An exposed phenylalanine among charged and polar neighbors poses a mixed chemical problem: a binder has to cover a greasy ring while accommodating the carboxylates, amides and basic side chains around it. Here that site lay across helices and loops of a putative bacterial transcriptional regulator, and the binder was a nanobody. All structures and outcomes described below are computed predictions, and none has been tested in an experiment.

Target sequence: MNQSRRAILLALGNLVKKRRTELGISQEELGFRANLDRTYISGIERGVRNPSLTALVSLAKGLSLTVSTLLNGLEVEVDEIE

Starting nanobody: EVKLVESGGGLVQPGGSLRLSCAASGRTSGVRSLGWYRQTPGKQRDLVAGIYSDGNTKYGDSVKGRFTISRDNTKNTVYLQMNSLKPEDTAVYYCAALEWDSSIGKLLSYWGQGTQVTVSS

A model of the two together, with the target as the first chain:
């Protein structure tokens, strides 16, 4: 995994954890809200899972956000991500 | 405007069983999931079990293997079968429905009035 890919996944994980913490909900409850396994959410928050687009849409809904709002500020260099 | 009515709570001895029911009515077409939460005085509501329209289920760690959530789509009713009940399961149990509102980009939740479950000898 190159540096750009890792940076994106870590940034996403931080955004997810920040929003979940703001809502005061557990990873377990977010999993229910998003219809995703708790361990999958843990992997996203730790930056070790690259979720699919459909998983991102589900995750955003679980966080009571649009996907565009969730990804706001997730701008990184993408030229070397393939 | 989803209306939720719980039933089936009561007093039971440790090791006993109860079956909770939650009937959903009103504008239910947008509801993506139904679930059960429980709350003891002075604490936050905790997820007990949830079920999605695709049949996928989620359980809180403390109830896995003892509780089963199920749904009757023809009646818009969700059931929680609670087996091997323990005193720590004593709580008010709430039915909840989740609906995504795309117009405001928010996940809406609707709650029933709750039903008391008491596990005591």
């Amino acid at each position: 995994m190159n540096q750009s890919r890792r940076a994106i996944l870590l940034a996403l994980g931080n955004l997810v954890k920040k929003r979940r913490t703001e809502l005061g909900i557990s990873q377990e409850e977010l999993g229910f809200r998003a219809n995703l396994d708790r361990t999958y959410i843990s992997g996203i928050e730790r930056g070790v899972r690259n979720p699919s687009l459909t998983a991102l849409v589900s995750l955003a809904k679980g966080l009571s956000l649009t996907v565009s709002t969730l990804l706001n500020g997730l701008e990184v260099e993408v030229d070397e991500i393939e | 405007e989803v209306k939720l009515v719980e039933s089936g709570g009561g007093l039971v001895q440790p090791g006993g069983s109860l079956r909770l029911s939650c009937a959903a009515s009103g504008r239910t077409s947008g509801v993506r999931s139904l679930g059960w939460y429980r709350q003891t005085p002075g604490k936050q509501r905790d997820l007990v079990a949830g079920i999605y329209s695709d049949g996928n289920t989620k359980y809180g760690d403390s109830v896995k293997g003892r509780f089963t959530i199920s749904r009757d789509n023809t009646k818009n009713t969700v059931y929680l079968q609670m087996n091997s009940l323990k005193p720590e399961d004593t709580a008010v149990y709430y039915c909840a429905a989740l609906e995504w509102d795309s117009s405001i980009g928010k996940l809406l939740s609707y709650w029933g009035q709750g039903t008391q479950v008491t596990v005591s000898s």

Residues are numbered sequentially along each chain, without an antibody numbering scheme. At the start, the target's F32 was surrounded by the binder's S33, Y37, L47, Y52, K58 and L98. The binder's D54 and N56 hydrogen-bonded to target N35, while its W100 and L107 lay against a patch formed by target R33, K61, S64 and L65. Each step was made from the best design so far and compared with it.

With K58E, the binder likely ranked below the starting design. In CDR2, the lysine had rested against target F32, N35 and L36 and formed a salt bridge with target D37. The variant could not be placed reliably, but a glutamate here would bring negative charge toward that aspartate, so repulsion was a plausible cause. The lysine stayed.

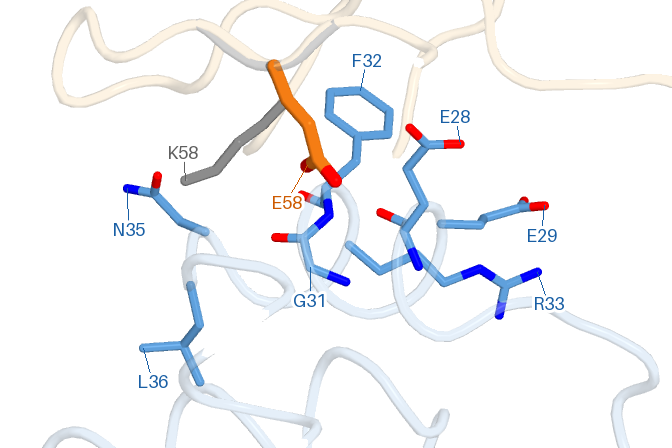
K58E overlaid on the earlier pose near target F32, N35 and L36, with the old side chain gray, the new one orange and target residues blue. The close-ups each come from a single predicted structure, whose polar contacts are dashed; a bond that most other predictions lack is treated as absent in the text.

Our model suggested that D54S/L107Y hindered recognition of the target. D54 in CDR2 had hydrogen-bonded to target N35, and L107 in CDR3 had fitted against target R33 and S64. Serine may have been too short or tyrosine too bulky, but no trustworthy complex emerged to tell which, and the pair was dropped.

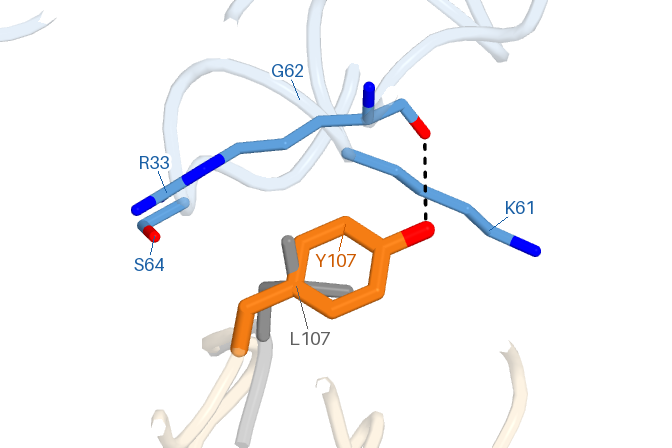
L107Y beside target R33, K61, G62 and S64.

Computationally, the binder carrying L34T/Y52G bound favorably compared with the start, and it became the best design so far. Position 34 in CDR1 only grazed target F32, before and after. In CDR2, glycine gave up the tyrosine's packing and its hydrogen bonds to the target backbone at F32, R33 and N35. Binder K58 gained contact with target G31, while binder D61 lost a backbone hydrogen bond to target E28. These changes, mostly losses, did not explain the improvement.

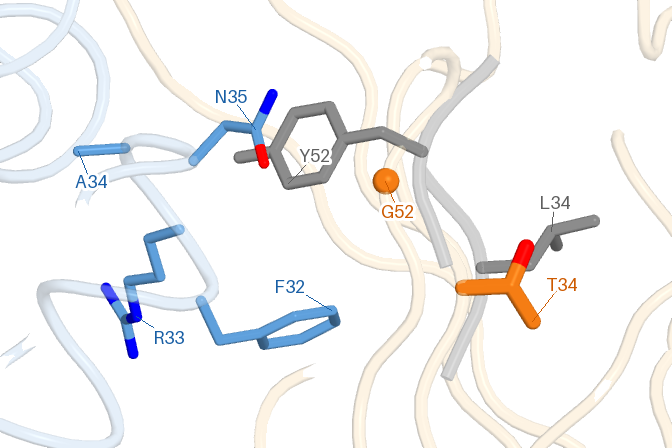
Y52G and L34T with target F32, R33, A34 and N35.

With S33V/G35L/L98K/G105D, the binder likely ranked far below the best design so far, and the set was discarded. S33 in CDR1 and L98 in CDR3 had pressed against target F32, whereas both glycines had made only glancing contact. No dependable structure resulted. Larger CDR1 residues may have crowded the ring, and the new lysine would have put positive charge near target R33.

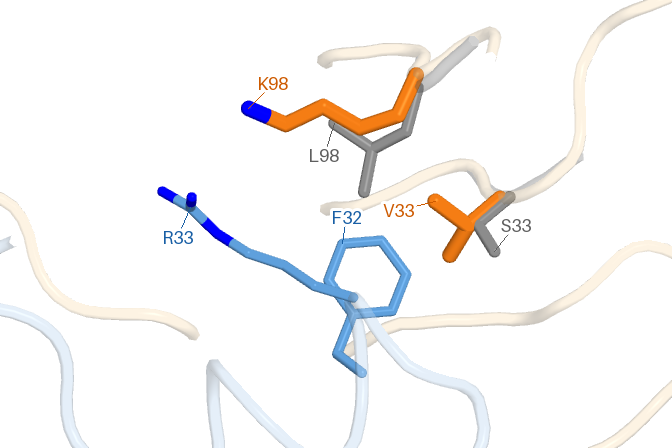
L98K and S33V superimposed on the earlier pose, with target F32 and R33.

Our model suggested that R32H/K58L/Y59P/L107P severely hindered recognition, so none was kept. Binder K58 had lain along target G31, F32 and N35, and the backbone of binder L107 had hydrogen-bonded to target S64. Proline restricts the backbone and lacks an amide hydrogen, so it could have distorted CDR2 or CDR3, although the variant's uncertain placement left this an inference.

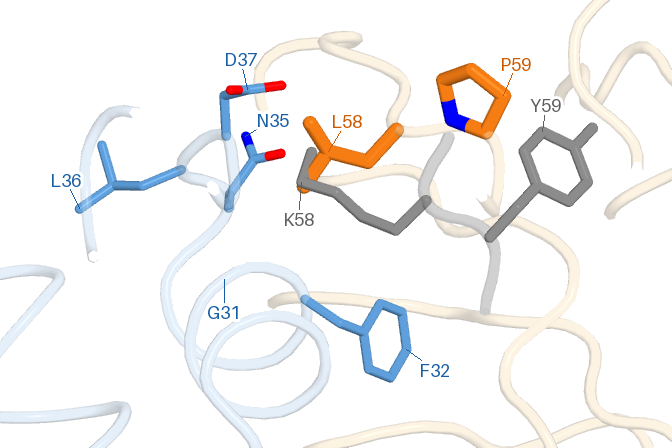
K58L and Y59P near target G31, F32, N35, L36 and D37.

Computationally, the binder carrying G50R/L98I bound very unfavorably compared with the best design so far, and it was set aside. G50 in CDR2 had sat at the edge of target F32, where there may have been no room for arginine. Isoleucine branches closer to the backbone than leucine and might also have disturbed the fit against target F32 and R33. Neither idea could be checked against a credible complex.

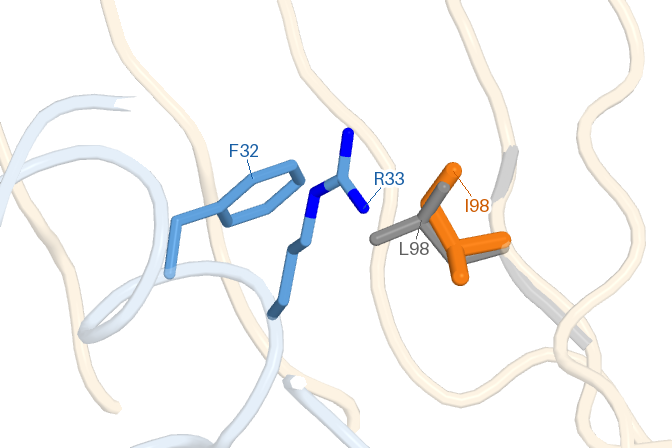
L98I laid onto the earlier pose beside target F32 and R33.

With G35R/G50K, the binder likely ranked far below the best design so far. These glycines, in CDR1 and CDR2, had only brushed target F32, and the variant found no convincing position on the target. A glycine with little contact can still matter by leaving space, which long, charged side chains would probably have filled. Both glycines remained.

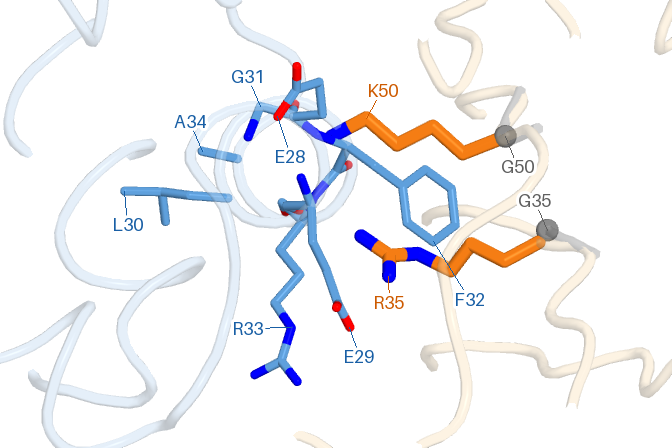
G50K and G35R overlaid on the earlier pose, with target residues E28 through A34.

Our model suggested that S33A enhanced recognition of the target, and it was carried forward. This CDR1 position touched target F32 both as serine and as alanine. Because the substitution came alone, the gain could be assigned to it. Removing the hydroxyl probably gave the ring a less polar neighbor without adding bulk.

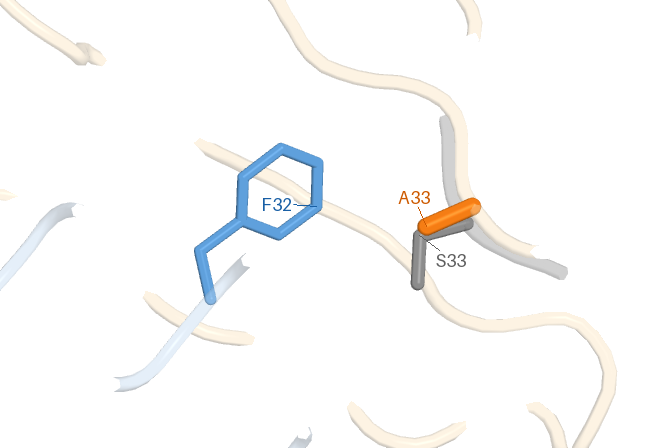
S33A next to target F32.

Computationally, the binder carrying R32K/W100D bound much less favorably than the new best design, and it went no further. Lysine preserved the positive charge that CDR1 held near target K61. The more drastic change was in CDR3, where tryptophan had spread over target K61, S64, L65 and T66. No reliable pose was obtained, but a small, charged aspartate seemed unlikely to replace that broad surface.

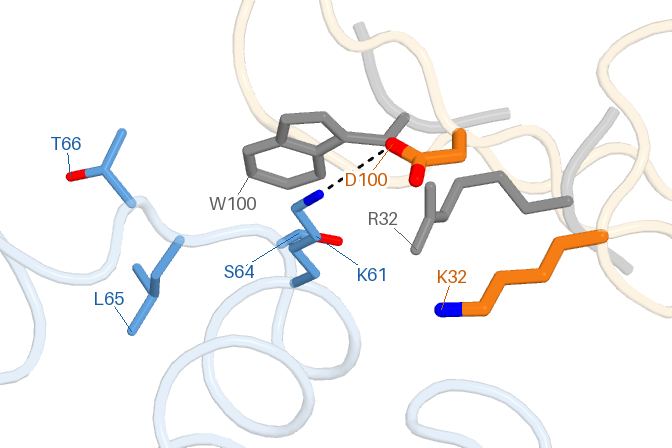
W100D and R32K with target K61, S64, L65 and T66.

With D54G/G105S, the binder likely ranked far below the best design so far, which stayed unchanged. Glycine removed the CDR2 side chain that had hydrogen-bonded to target N35. Serine added one where CDR3 skimmed target S64, L65 and T66. Either could also have altered a loop's shape, and the binding geometry was too uncertain to separate them.

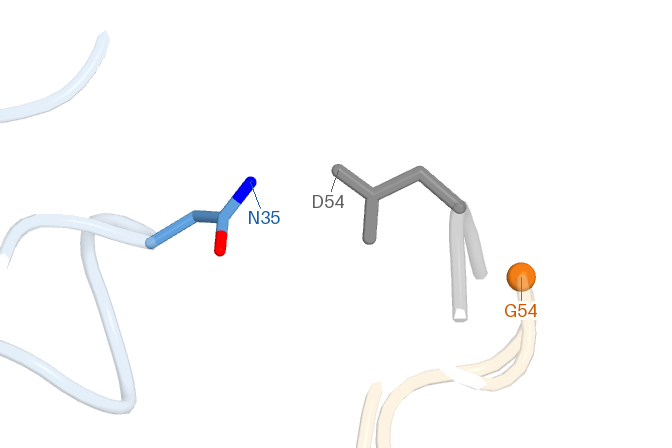
D54G beside target N35.

Our model suggested that R32I/G105H strongly impaired recognition, and the pair was rejected. Isoleucine removed the binder's positive charge near target K61, which might have been expected to help. With no well-defined complex to inspect, one possible reading was that histidine was too large where CDR3 passed target S64 through T66, though isoleucine may itself have fitted poorly.

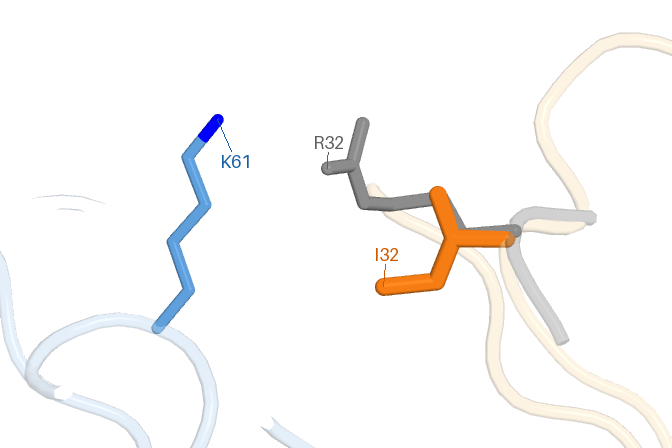
R32I superimposed on the earlier pose near target K61.

Computationally, the binder carrying R32Y/G52Y/N56S/K58H bound favorably compared with the best design so far and replaced it. In CDR1, Y32 exchanged a like-charge approach to target K61 for packing against it, and hydrogen-bonded to the backbone of target R33. In CDR2, the restored Y52 contacted target F32 and N35 and bonded to the F32 backbone.

There were losses too. Binder positions 54 and 56 no longer hydrogen-bonded to target N35. H58 stayed against target G31 and F32 but lacked the lysine's contact with N35, bond to the L36 backbone and salt bridge with D37. Relief of repulsion may have contributed, but the gain belonged to the set as a whole.

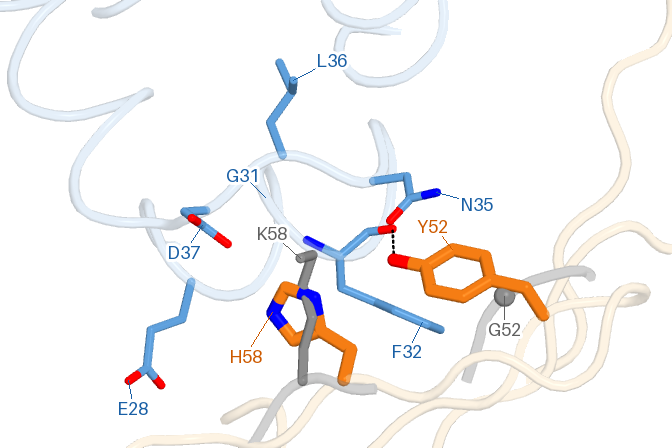
K58H and G52Y with target G31, F32, N35, L36 and D37.

With T34I/I51W/W100Q/L107Y, the binder likely ranked far below that new best design and was not retained. Binder positions 34 and 51 had scarcely reached target F32, whereas W100 and L107 had supplied CDR3 packing around target S64. The variant had no clear binding mode. Disrupted CDR3 packing was one possible cause, and strain from a bulky tryptophan in CDR2 was another.

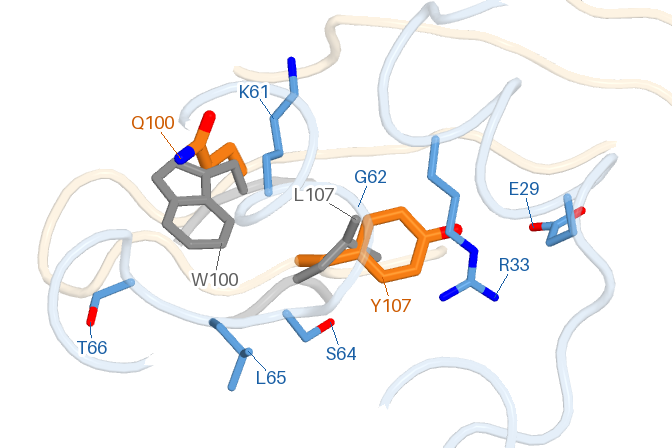
L107Y and W100Q near target R33, K61, S64, L65 and T66.

Our model suggested that Y52N/W100Y enhanced recognition, and this variant became the best design so far. In CDR2, N52 gave up packing against target F32 but kept the bond to its backbone and the contact with target N35. Binder D54 and H58 both gained hydrogen bonds to N35, perhaps because their smaller neighbor let them approach. In CDR3, Y100 covered less of the target than tryptophan had, but still leaned on K61 and added a hydrogen bond to the L65 backbone. Either substitution, or both, could have produced the gain.

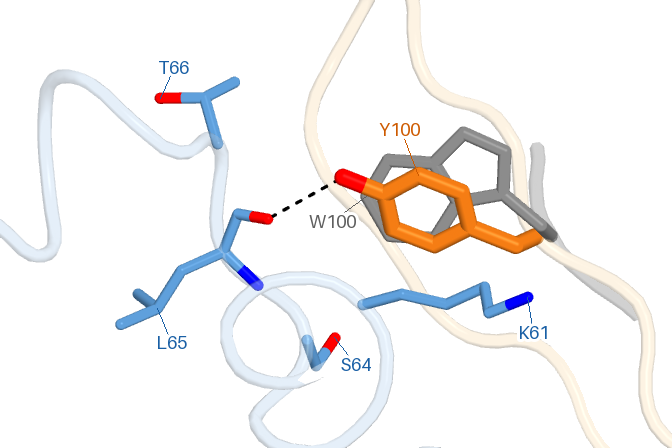
W100Y beside target K61, S64, L65 and T66.

Computationally, the binder carrying T34I/N52Q/D54N/Y100P bound far less favorably than the best design so far, and it was dropped. I34 remained marginal to the interface, and Q52 kept the asparagine's contacts. However, N54 lost the hydrogen bond to target N35, and P100 lost both the packing on target K61 and the bond to target L65. These losses in CDR2 and CDR3 were the likeliest explanation.

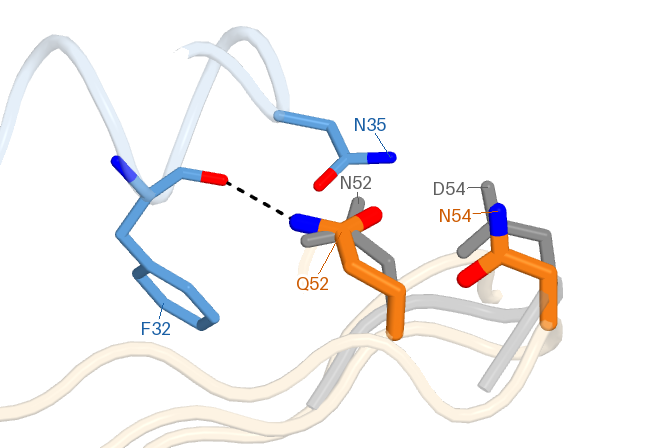
N52Q and D54N with target F32 and N35.

With A33I/N52D/L98P/S102L, the binder likely ranked far below the best design so far, so nothing was carried over. Binder A33 and L98 had both touched target F32, while S102 in CDR3 had hardly met target T66. The complex could not be modelled with confidence. Isoleucine may have crowded the ring, proline may have bent CDR3, and aspartate, unlike asparagine, could not donate a side-chain hydrogen bond to the target backbone.

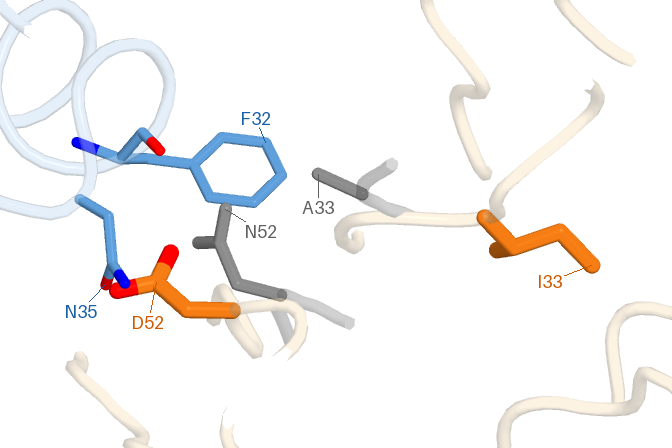
N52D and A33I laid onto the earlier pose, with target F32 and N35.

Our model suggested that N52Y/G105P hindered recognition, and neither was adopted. Tyrosine regained packing on target F32, but binder D54 and H58 lost their hydrogen bonds to target N35, consistent with the ring keeping them away. In CDR3, proline rested against target L65 and T66 but forfeited the glycine's backbone-to-backbone hydrogen bond with L65. The added packing apparently did not repay the lost polar contacts.

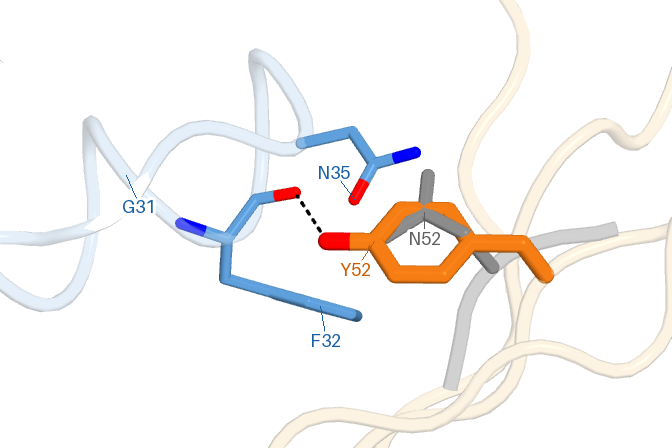
N52Y near target G31, F32 and N35.

Computationally, the binder carrying T34Y/L98Q bound very unfavorably compared with the best design so far, which was retained. Even as tyrosine, binder position 34 only grazed target F32. Q98 still touched that ring but lost the leucine's contact with target R33, and binder N52 lost its bond to the F32 backbone. A polar amide probably suited this spot less well than leucine, although Y34 could also have shifted the loops.

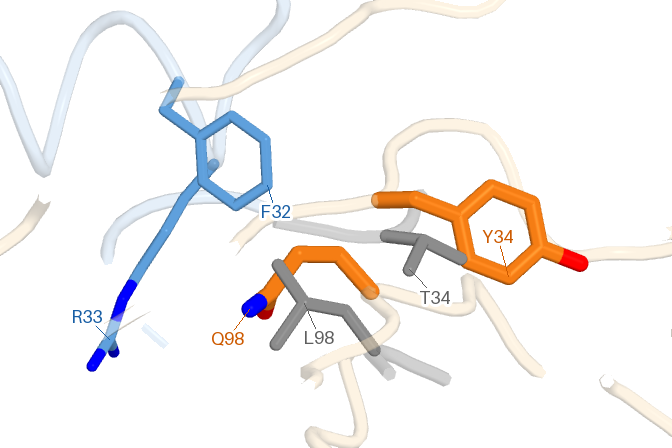
L98Q and T34Y beside target F32 and R33.

With G50R/S102A, the binder likely ranked far below the best design so far and was discarded. Alanine was a mild change at the CDR3 fringe near target T66, so suspicion fell on the arginine beside target F32. No reliable structure confirmed this, but every variant with a long, basic residue at binder position 50 had fared much worse.

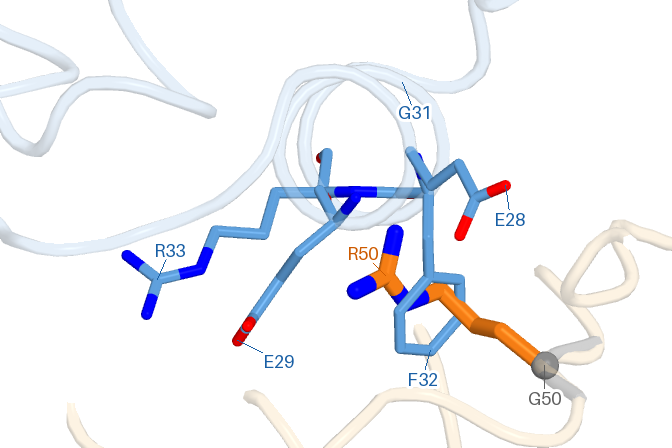
G50R overlaid on the earlier pose near target E28, E29, G31, F32 and R33.

The best design overall was the one produced by the Y52N/W100Y step. It differed from the start by R32Y/S33A/L34T/Y52N/N56S/K58H/W100Y, was predicted to rank far above it, and had a confidently modelled interface.

Its sequence: EVKLVESGGGLVQPGGSLRLSCAASGRTSGVYATGWYRQTPGKQRDLVAGINSDGSTHYGDSVKGRFTISRDNTKNTVYLQMNSLKPEDTAVYYCAALEYDSSIGKLLSYWGQGTQVTVSS

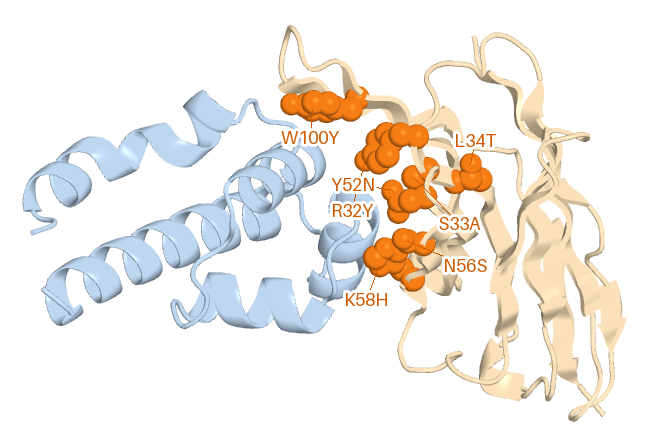
The whole final complex, with the target pale blue, the binder pale orange and side chains that differ from the start as orange spheres.

Taken together, the predictions favored a snug, largely nonpolar pocket for target F32. The binder built it from a small A33, an aliphatic L98 and framework residues Y37 and L47, with G35 and G50 apparently leaving room. Binder Y37 also hydrogen-bonded to target E29, although these framework contacts were never varied. Beside the pocket, the favored CDR2 was compact and polar, with N52 bonding to the target backbone and D54 and H58 to target N35. Around target K61, the best arrangement used aromatic side chains able to form hydrogen bonds, the binder's Y32 and Y100, while the backbones of its G105 and L107 held target L65 and S64.

The predictions disfavored variants with bulky or basic residues at binder positions 35 and 50, branched residues at 33, a negative charge at 58, or a nonaromatic residue at 100, as well as those that introduced proline or replaced D54, L98, G105 or L107. Only S33A and K58E were examined alone, so the other preferences were inferred from combinations. Within that limit, the modelled target favored a binder that enclosed its phenylalanine without crowding it and offered hydrogen bonds to the asparagine and backbone nearby.